A cysteine lies on a helix of the target, a PIN domain-containing protein from Clostridiaceae, amid the surface considered here. A glutamate and a lysine share its helix, and phenylalanines, leucines and a proline lie nearby. The binder is a nanobody, numbered sequentially along its chain rather than by an antibody scheme. All structures and binding outcomes described here are computed predictions, and none comes from an experiment.

Target sequence: MMVREYLLDANIVITIWSKYPELFDIIEKYSWVNFNISESIAKELCKKEFKEVNGTPVLSNKFLKLLNHIVNDEVHDINKNNKNHIKIKYNYKNKFYFINGSKISSNDYNLICICEKNEKYTLVTGDKNILKSAVSILGPSKVMNFENFIEDLKQNEILIEDNCPLSSKNNTSYY

Starting nanobody: QVQLQESGGGLVQPGGSLRLSCAASGTPYPVPGMGWYRQAPGKERELVASILIYGEPRYAESVEGRFTISRDNVKNTLYLQMNSLKPEDTAMYYCRDDFFDSWGQGTQVTVSS

In silico complex, binder last:
Amino acid sequence: MMVREYLLDANIVITIWSKYPELFDIIEKYSWVNFNISESIAKELCKKEFKEVNGTPVLSNKFLKLLNHIVNDEVHDINKNNKNHIKIKYNYKNKFYFINGSKISSNDYNLICICEKNEKYTLVTGDKNILKSAVSILGPSKVMNFENFIEDLKQNEILIEDNCPLSSKNNTSYY
Amino acid sequence: QVQLQESGGGLVQPGGSLRLSCAASGTPYPVPGMGWYRQAPGKERELVASILIYGEPRYAESVEGRFTISRDNVKNTLYLQMNSLKPEDTAMYYCRDDFFDSWGQGTQVTVSS
């Protein structure tokens, strides 16, 4: 059984919440696909989805639905024994990584490490610096942007209609 | 505010066991991630173990195989079972809400003959 495992950055999650609010619920219906976020990305999203109500912290329902999709962080030295000419430097003062001159946050480096450690994950990101760095480390088949992600879901029969799922009910849709 | 209350510390002989508890309150949902940290006198606070609400536990290398972190999501309570205790484990142990950065007051664990 092939299982497609996606690893999403924070901006991809926000884009899904904004543009395709039902997408996570749709993906969860199928056993051959799964999506994941790292612990660091979950913390980043948590700060955005937190509100105080009478001194009590309250998290949004959409964030609470992600709790089953959080995977542990991974940080390690990237293995370069396959003759890659990848230069990785850590800036201790500003706490950023540089991969062949591209500046990568610690959270984004963590995503690359998760994917390197476990080959089942495909990284989904819209950031050009992360895409470039991740392709050089992981290879192009392990990284995709948002448009590639949507197309991959269509090719795996998760997204059957190109129209908004809510717009087809009056045109004899059979859900 | 998330409020954390530790209990279960004490004095124990080397090779002994203790079980720490941390009750979390002040939130209508289980805390997404929690951990145990410790600080010995004159040393920096260090992670002992952490656990996500539906995830696998993680341990510091120094305690792996001897300590077990677990949680009761209904009671919103975190546990640390400490077995085969060593004098090096002597420290103040703190519960932390890793998502909101709330800390408990700590519970002292002392391992001495």

In the starting complex, the nanobody's CDR3 places Phe99 and Phe100 against that cysteine, Cys46. Tyr29 of CDR1 lies along the target strand from Pro57 to Leu59, while CDR2 covers much of the stretch from Leu67 to Asn72 and reaches Glu39. Each design makes one change to the baseline, the best design so far, which is initially this starting sequence.

Phe99Met, in CDR3, is predicted to be strongly deleterious. The phenylalanine rests on the target helix at Ala42, Lys43 and Cys46, whereas the methionine design cannot be placed reliably on the target. Methionine is also nonpolar, so the loss may reflect the exchange of a broad, rigid ring for a thin, flexible chain. Phe99 stays.

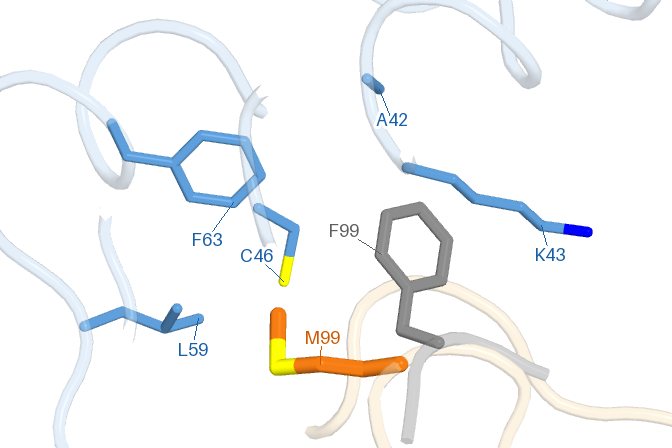
Phe99Met laid onto the earlier design's pose, with the old side chain gray, the new one orange, and target residues Ala42, Lys43, Cys46, Leu59 and Phe63 blue. Only one of the repeated predictions is pictured each time, with dashes for its possible hydrogen bonds; the text counts only contacts that most of the models share.

For Tyr54His, in CDR2, the predicted effect is negative. Both rings lie against the target's Leu67 and Asn68, and histidine even adds a hydrogen bond to Asn68, so the contacts do not explain the decline. In general, a new hydrogen bond need not be a net gain, since its partners must give up bonds to water. The baseline keeps tyrosine.

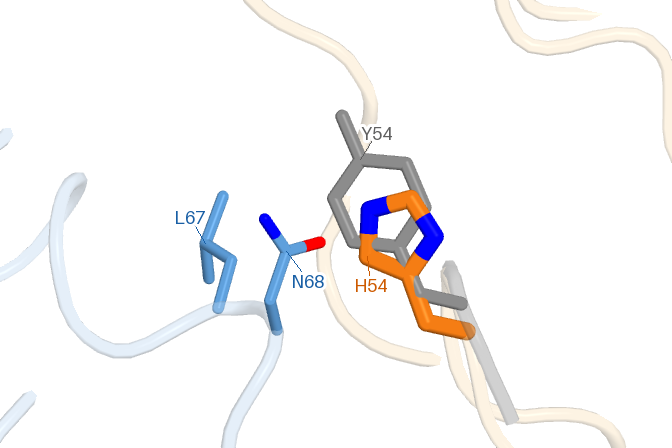
Tyr54His beside target residues Leu67 and Asn68.

Gly26Leu, in CDR1, is predicted to be beneficial and becomes part of the baseline. Glycine only grazes the target's Thr56 and Pro57, and leucine does no more than brush Thr56. Direct contact therefore offers little explanation. One possibility is that replacing glycine, the most flexible residue, steadies the loop.

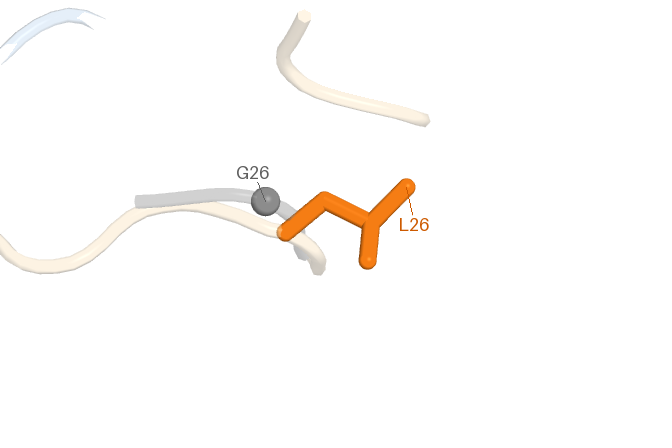
Gly26Leu, with no target residue near enough to be drawn.

Ile53Ala, in CDR2, has a positive predicted effect. Isoleucine leans on the target's Leu67, while alanine makes no lasting contact. The gains appear in CDR1, where Tyr29 adds a hydrogen bond to the backbone of target Leu59 and Pro32 comes to rest on the same leucine. Trimming one loop may let its neighbor settle closer. Ala53 is carried forward with Leu26.

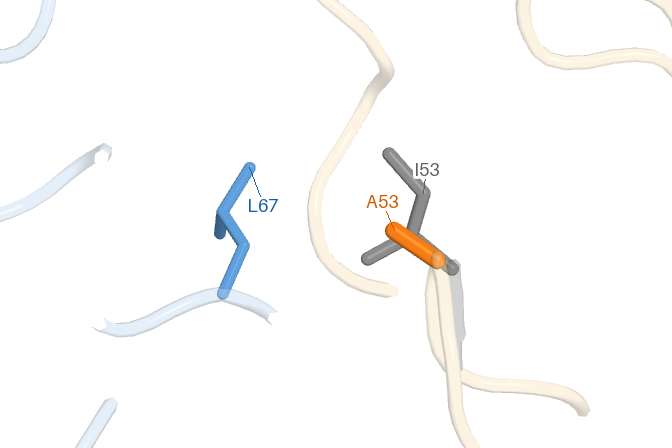
Ile53Ala next to target residue Leu67.

With Pro32Ile, in CDR1, the predicted effect is strongly negative. Proline sits against the target's Leu59 and Leu67, and with isoleucine no dependable binding arrangement emerges. Although the surroundings are hydrophobic, the branched side chain may be too bulky, or the loop may need proline's constraint on the backbone. The change is dropped.

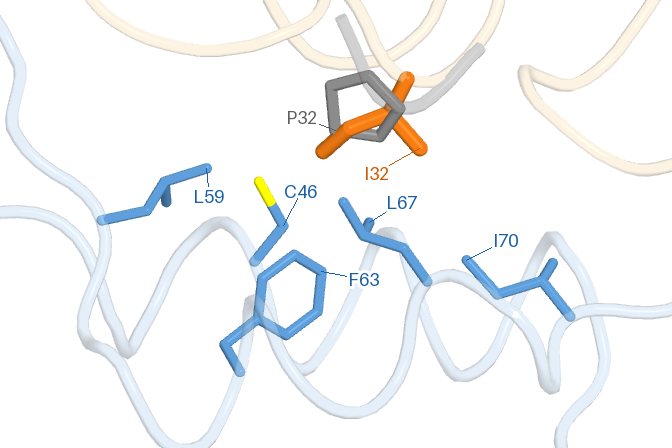
Pro32Ile among target residues Cys46, Leu59, Phe63, Leu67 and Ile70.

Asp98Leu, in CDR3, is predicted to be neutral. Aspartate holds a negative charge near the target's Glu39, which is also negative. Leucine removes that pairing but only skims Glu39 and Lys43, and the nanobody's Phe99 loses a contact it makes with Glu39 in the baseline. Any relief from repulsion seems small or offset by lost packing, and Asp98 remains in the baseline.

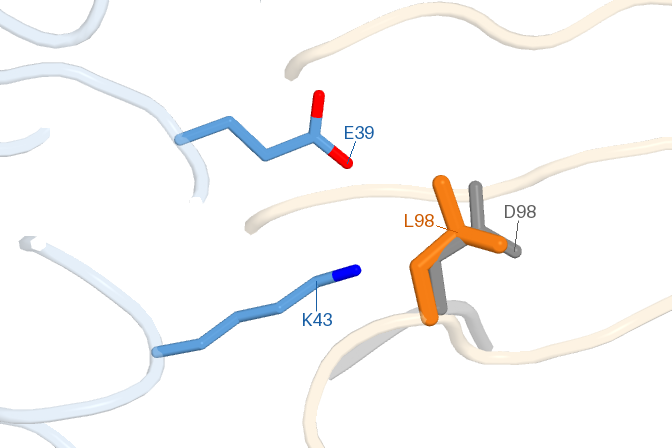
Asp98Leu near target residues Glu39 and Lys43.

The change Phe100Glu, in the same loop, is predicted to be highly deleterious. Phenylalanine covers a nonpolar patch formed by the target's Cys46, Phe50, Pro57 and Leu59, and the glutamate design finds no convincing position on the target. A likely reason is the cost of stripping water from a carboxylate where nothing balances its charge. The baseline is unchanged.

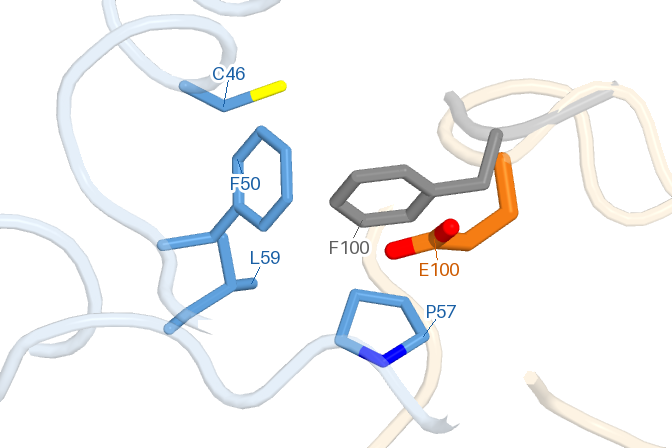
Phe100Glu laid onto the earlier design's pose, with target residues Cys46, Phe50, Pro57 and Leu59.

Phe99Leu carries a large negative predicted effect. In the baseline, this CDR3 ring spans the target's Glu39, Ala42, Lys43 and Cys46, but with leucine the modelled complex becomes uncertain. Like methionine, leucine preserves hydrophobicity without a flat aromatic face, which suggests that size and shape matter against this helix. Phenylalanine is retained.

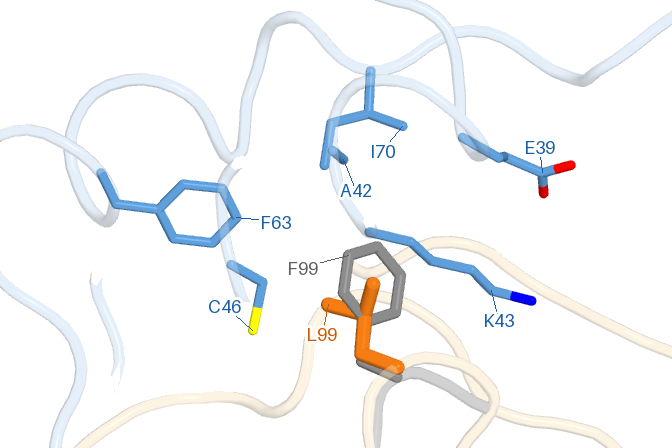
Phe99Leu with target residues Glu39, Ala42, Lys43, Cys46, Phe63 and Ile70.

Leu52Ala, in CDR2, is predicted to be severely deleterious and is not kept. Leucine reaches from the target's Glu39 to Ile70, Val71 and Asn72, whereas the alanine design has no well-defined binding mode. A methyl group probably cannot fill the space between that helix and loop. Truncation thus has opposite effects at adjacent nanobody positions 52 and 53.

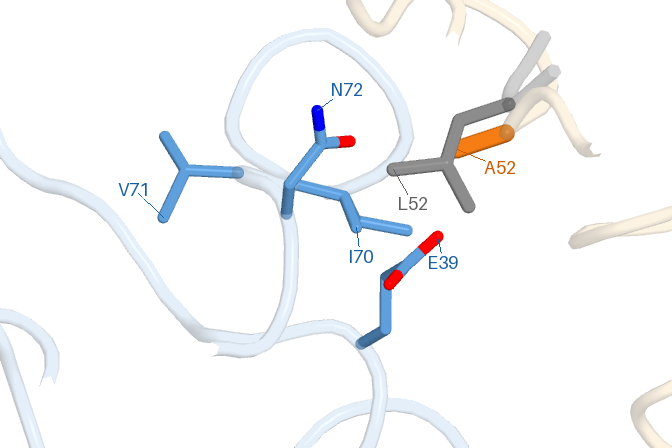
Leu52Ala facing target residues Glu39, Ile70, Val71 and Asn72.

For Phe99Val, the predicted effect is strongly negative. The ring's contacts along the target helix, from Glu39 to Cys46, give way to a complex that cannot be modelled with confidence. Valine is short and branches close to the backbone, so it presumably covers too little of this surface. As with methionine and leucine, a nonpolar side chain is not enough, and Phe99 stays.

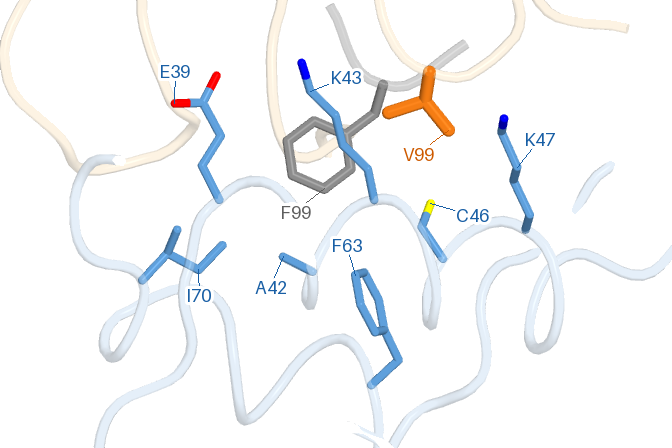
Phe99Val amid target residues including Glu39, Ala42, Lys43, Cys46 and Phe63.

Leu26Lys, in CDR1, is neutral in the prediction. Leucine's glancing contact with the target's Thr56 disappears, and lysine forms no persistent one of its own. That such different side chains fare alike fits the idea that the earlier gain comes from replacing glycine rather than from hydrophobic contact. The baseline keeps Leu26.

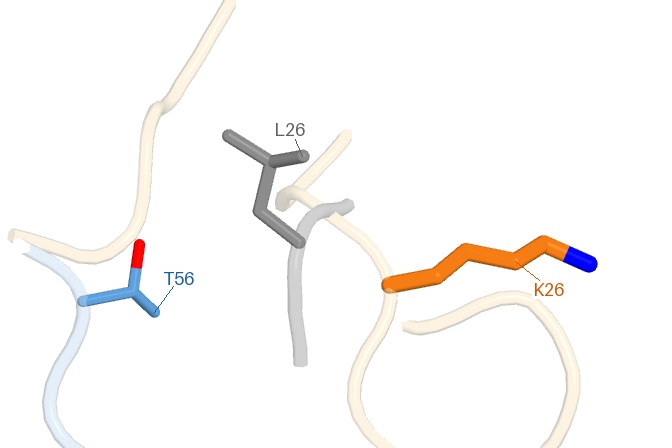
Leu26Lys near target residue Thr56.

Phe100Ile, in CDR3, is predicted to make no appreciable difference. Isoleucine keeps the contact with the target's Phe50 but gives up Cys46, Pro57 and Leu59. Elsewhere, the nanobody's Phe99 gains contact with target Ile70, while its Tyr29 loses the hydrogen bond to the Pro57 backbone. Set beside the glutamate result, this suggests that position 100 needs nonpolar character more than a ring. Phe100 is retained.

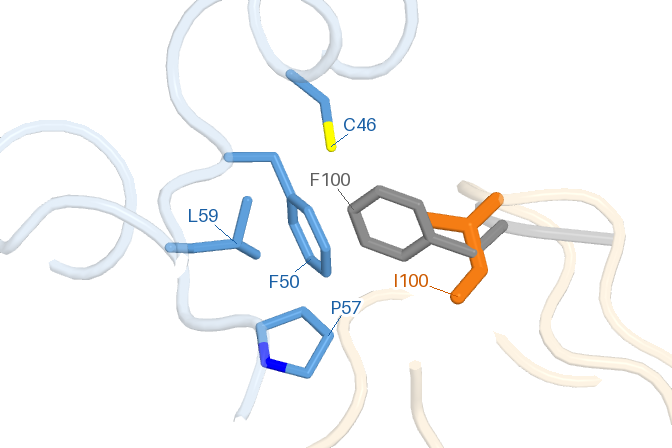
Phe100Ile against target residues Cys46, Phe50, Pro57 and Leu59.

With Tyr29Val, in CDR1, the predicted effect is neutral. Tyrosine hydrogen-bonds to the target backbone at Pro57 and Leu59 and lies against Val58, Leu59 and Leu64, while valine scarcely reaches Leu64. Its neighbors appear to compensate: the nanobody's Pro28 meets target Pro57 and Leu59, and its Pro30 meets Leu67, although its Leu52 loses touch with Val71 and Asn72. The change is not adopted.

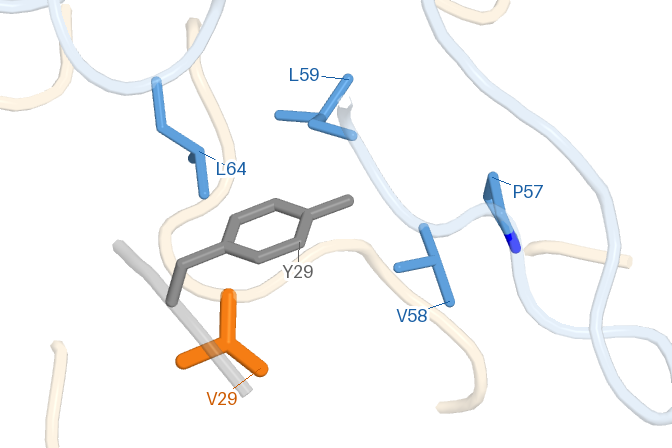
Tyr29Val alongside target residues Pro57, Val58, Leu59 and Leu64.

Asp98Arg, in CDR3, is predicted to be beneficial. Where aspartate faces the target's Glu39 with a like charge, arginine forms a salt bridge, and its backbone hydrogen-bonds to target Lys43. The nanobody's Asp101 also gains a salt bridge with Lys43, though its Arg96 now brings a positive charge near that lysine. Since leucine here is neutral, the gain probably comes from making favorable pairs and not merely from removing the acid. Arg98 joins the baseline.

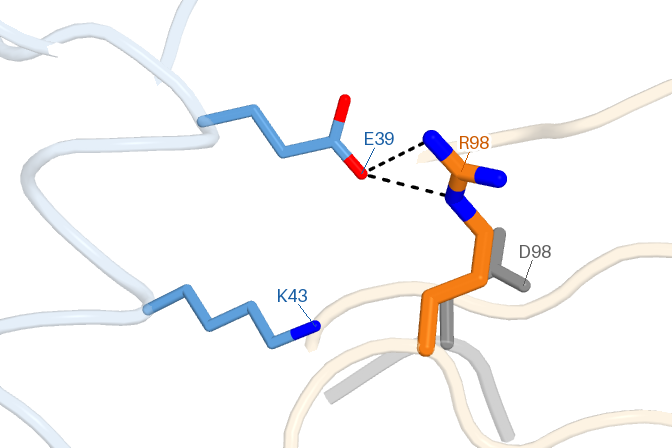
Asp98Arg with target residues Glu39 and Lys43.

Tyr29Gln leaves predicted binding about where it is, and the baseline keeps tyrosine. Glutamine gives up tyrosine's hydrogen bonds and packing along the target strand, retaining only a light touch on Leu64. The nanobody's Pro28 again takes up target Pro57 and Leu59, and its Pro30 meets Leu64. Meanwhile its Pro32, Leu52 and Arg58 lose contacts with target Leu67, Val71 and Asp73, respectively. As with valine, CDR1 seems to have another, comparable way to cover the strand.

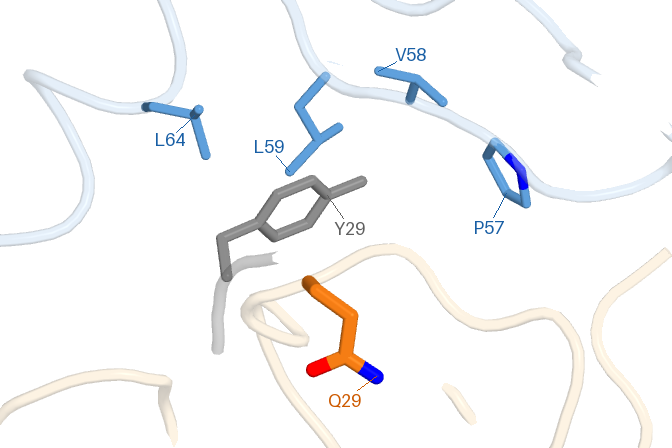
Tyr29Gln beside target residues Pro57, Val58, Leu59 and Leu64.

The best design overall combines Gly26Leu, Ile53Ala and Asp98Arg. It is predicted to bind far better than the starting nanobody, and its interface is modelled with confidence.

Final nanobody: QVQLQESGGGLVQPGGSLRLSCAASLTPYPVPGMGWYRQAPGKERELVASILAYGEPRYAESVEGRFTISRDNVKNTLYLQMNSLKPEDTAMYYCRDRFFDSWGQGTQVTVSS

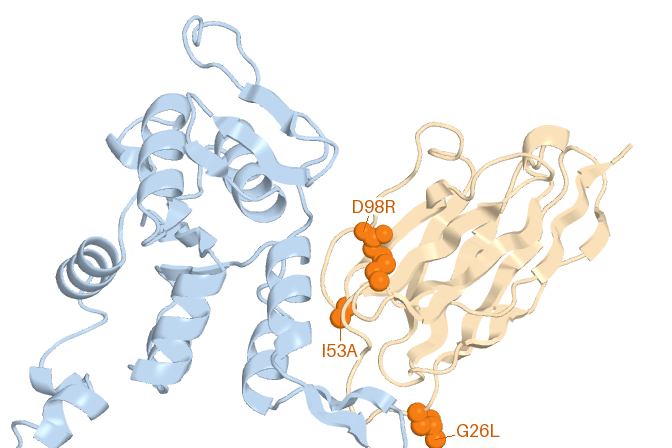
The whole final complex, with the target pale blue, the nanobody pale orange, and the changed side chains Leu26, Ala53 and Arg98 as orange spheres.

Against this target, the predictions favor a closely fitted nonpolar core with complementary charge beside it. The core rests on the binder's aromatic Phe99 against the Cys46 helix, Leu52 between target Glu39 and the Ile70 to Asn72 loop, and Pro32 on target Leu59 and Leu67. Binder position 100 needs a hydrophobic side chain facing target Phe50, and either phenylalanine or isoleucine serves. Around the core, the predictions prefer arginine at 98 to pair with target Glu39, a small alanine at 53, tyrosine over histidine at 54, and leucine or lysine over glycine at 26. Position 29 accepts valine or glutamine despite tyrosine's extensive contacts. The changes to avoid are replacing the ring at 99 with an aliphatic chain, shortening Leu52 to alanine, exchanging Pro32 for isoleucine, and placing an acid at 100.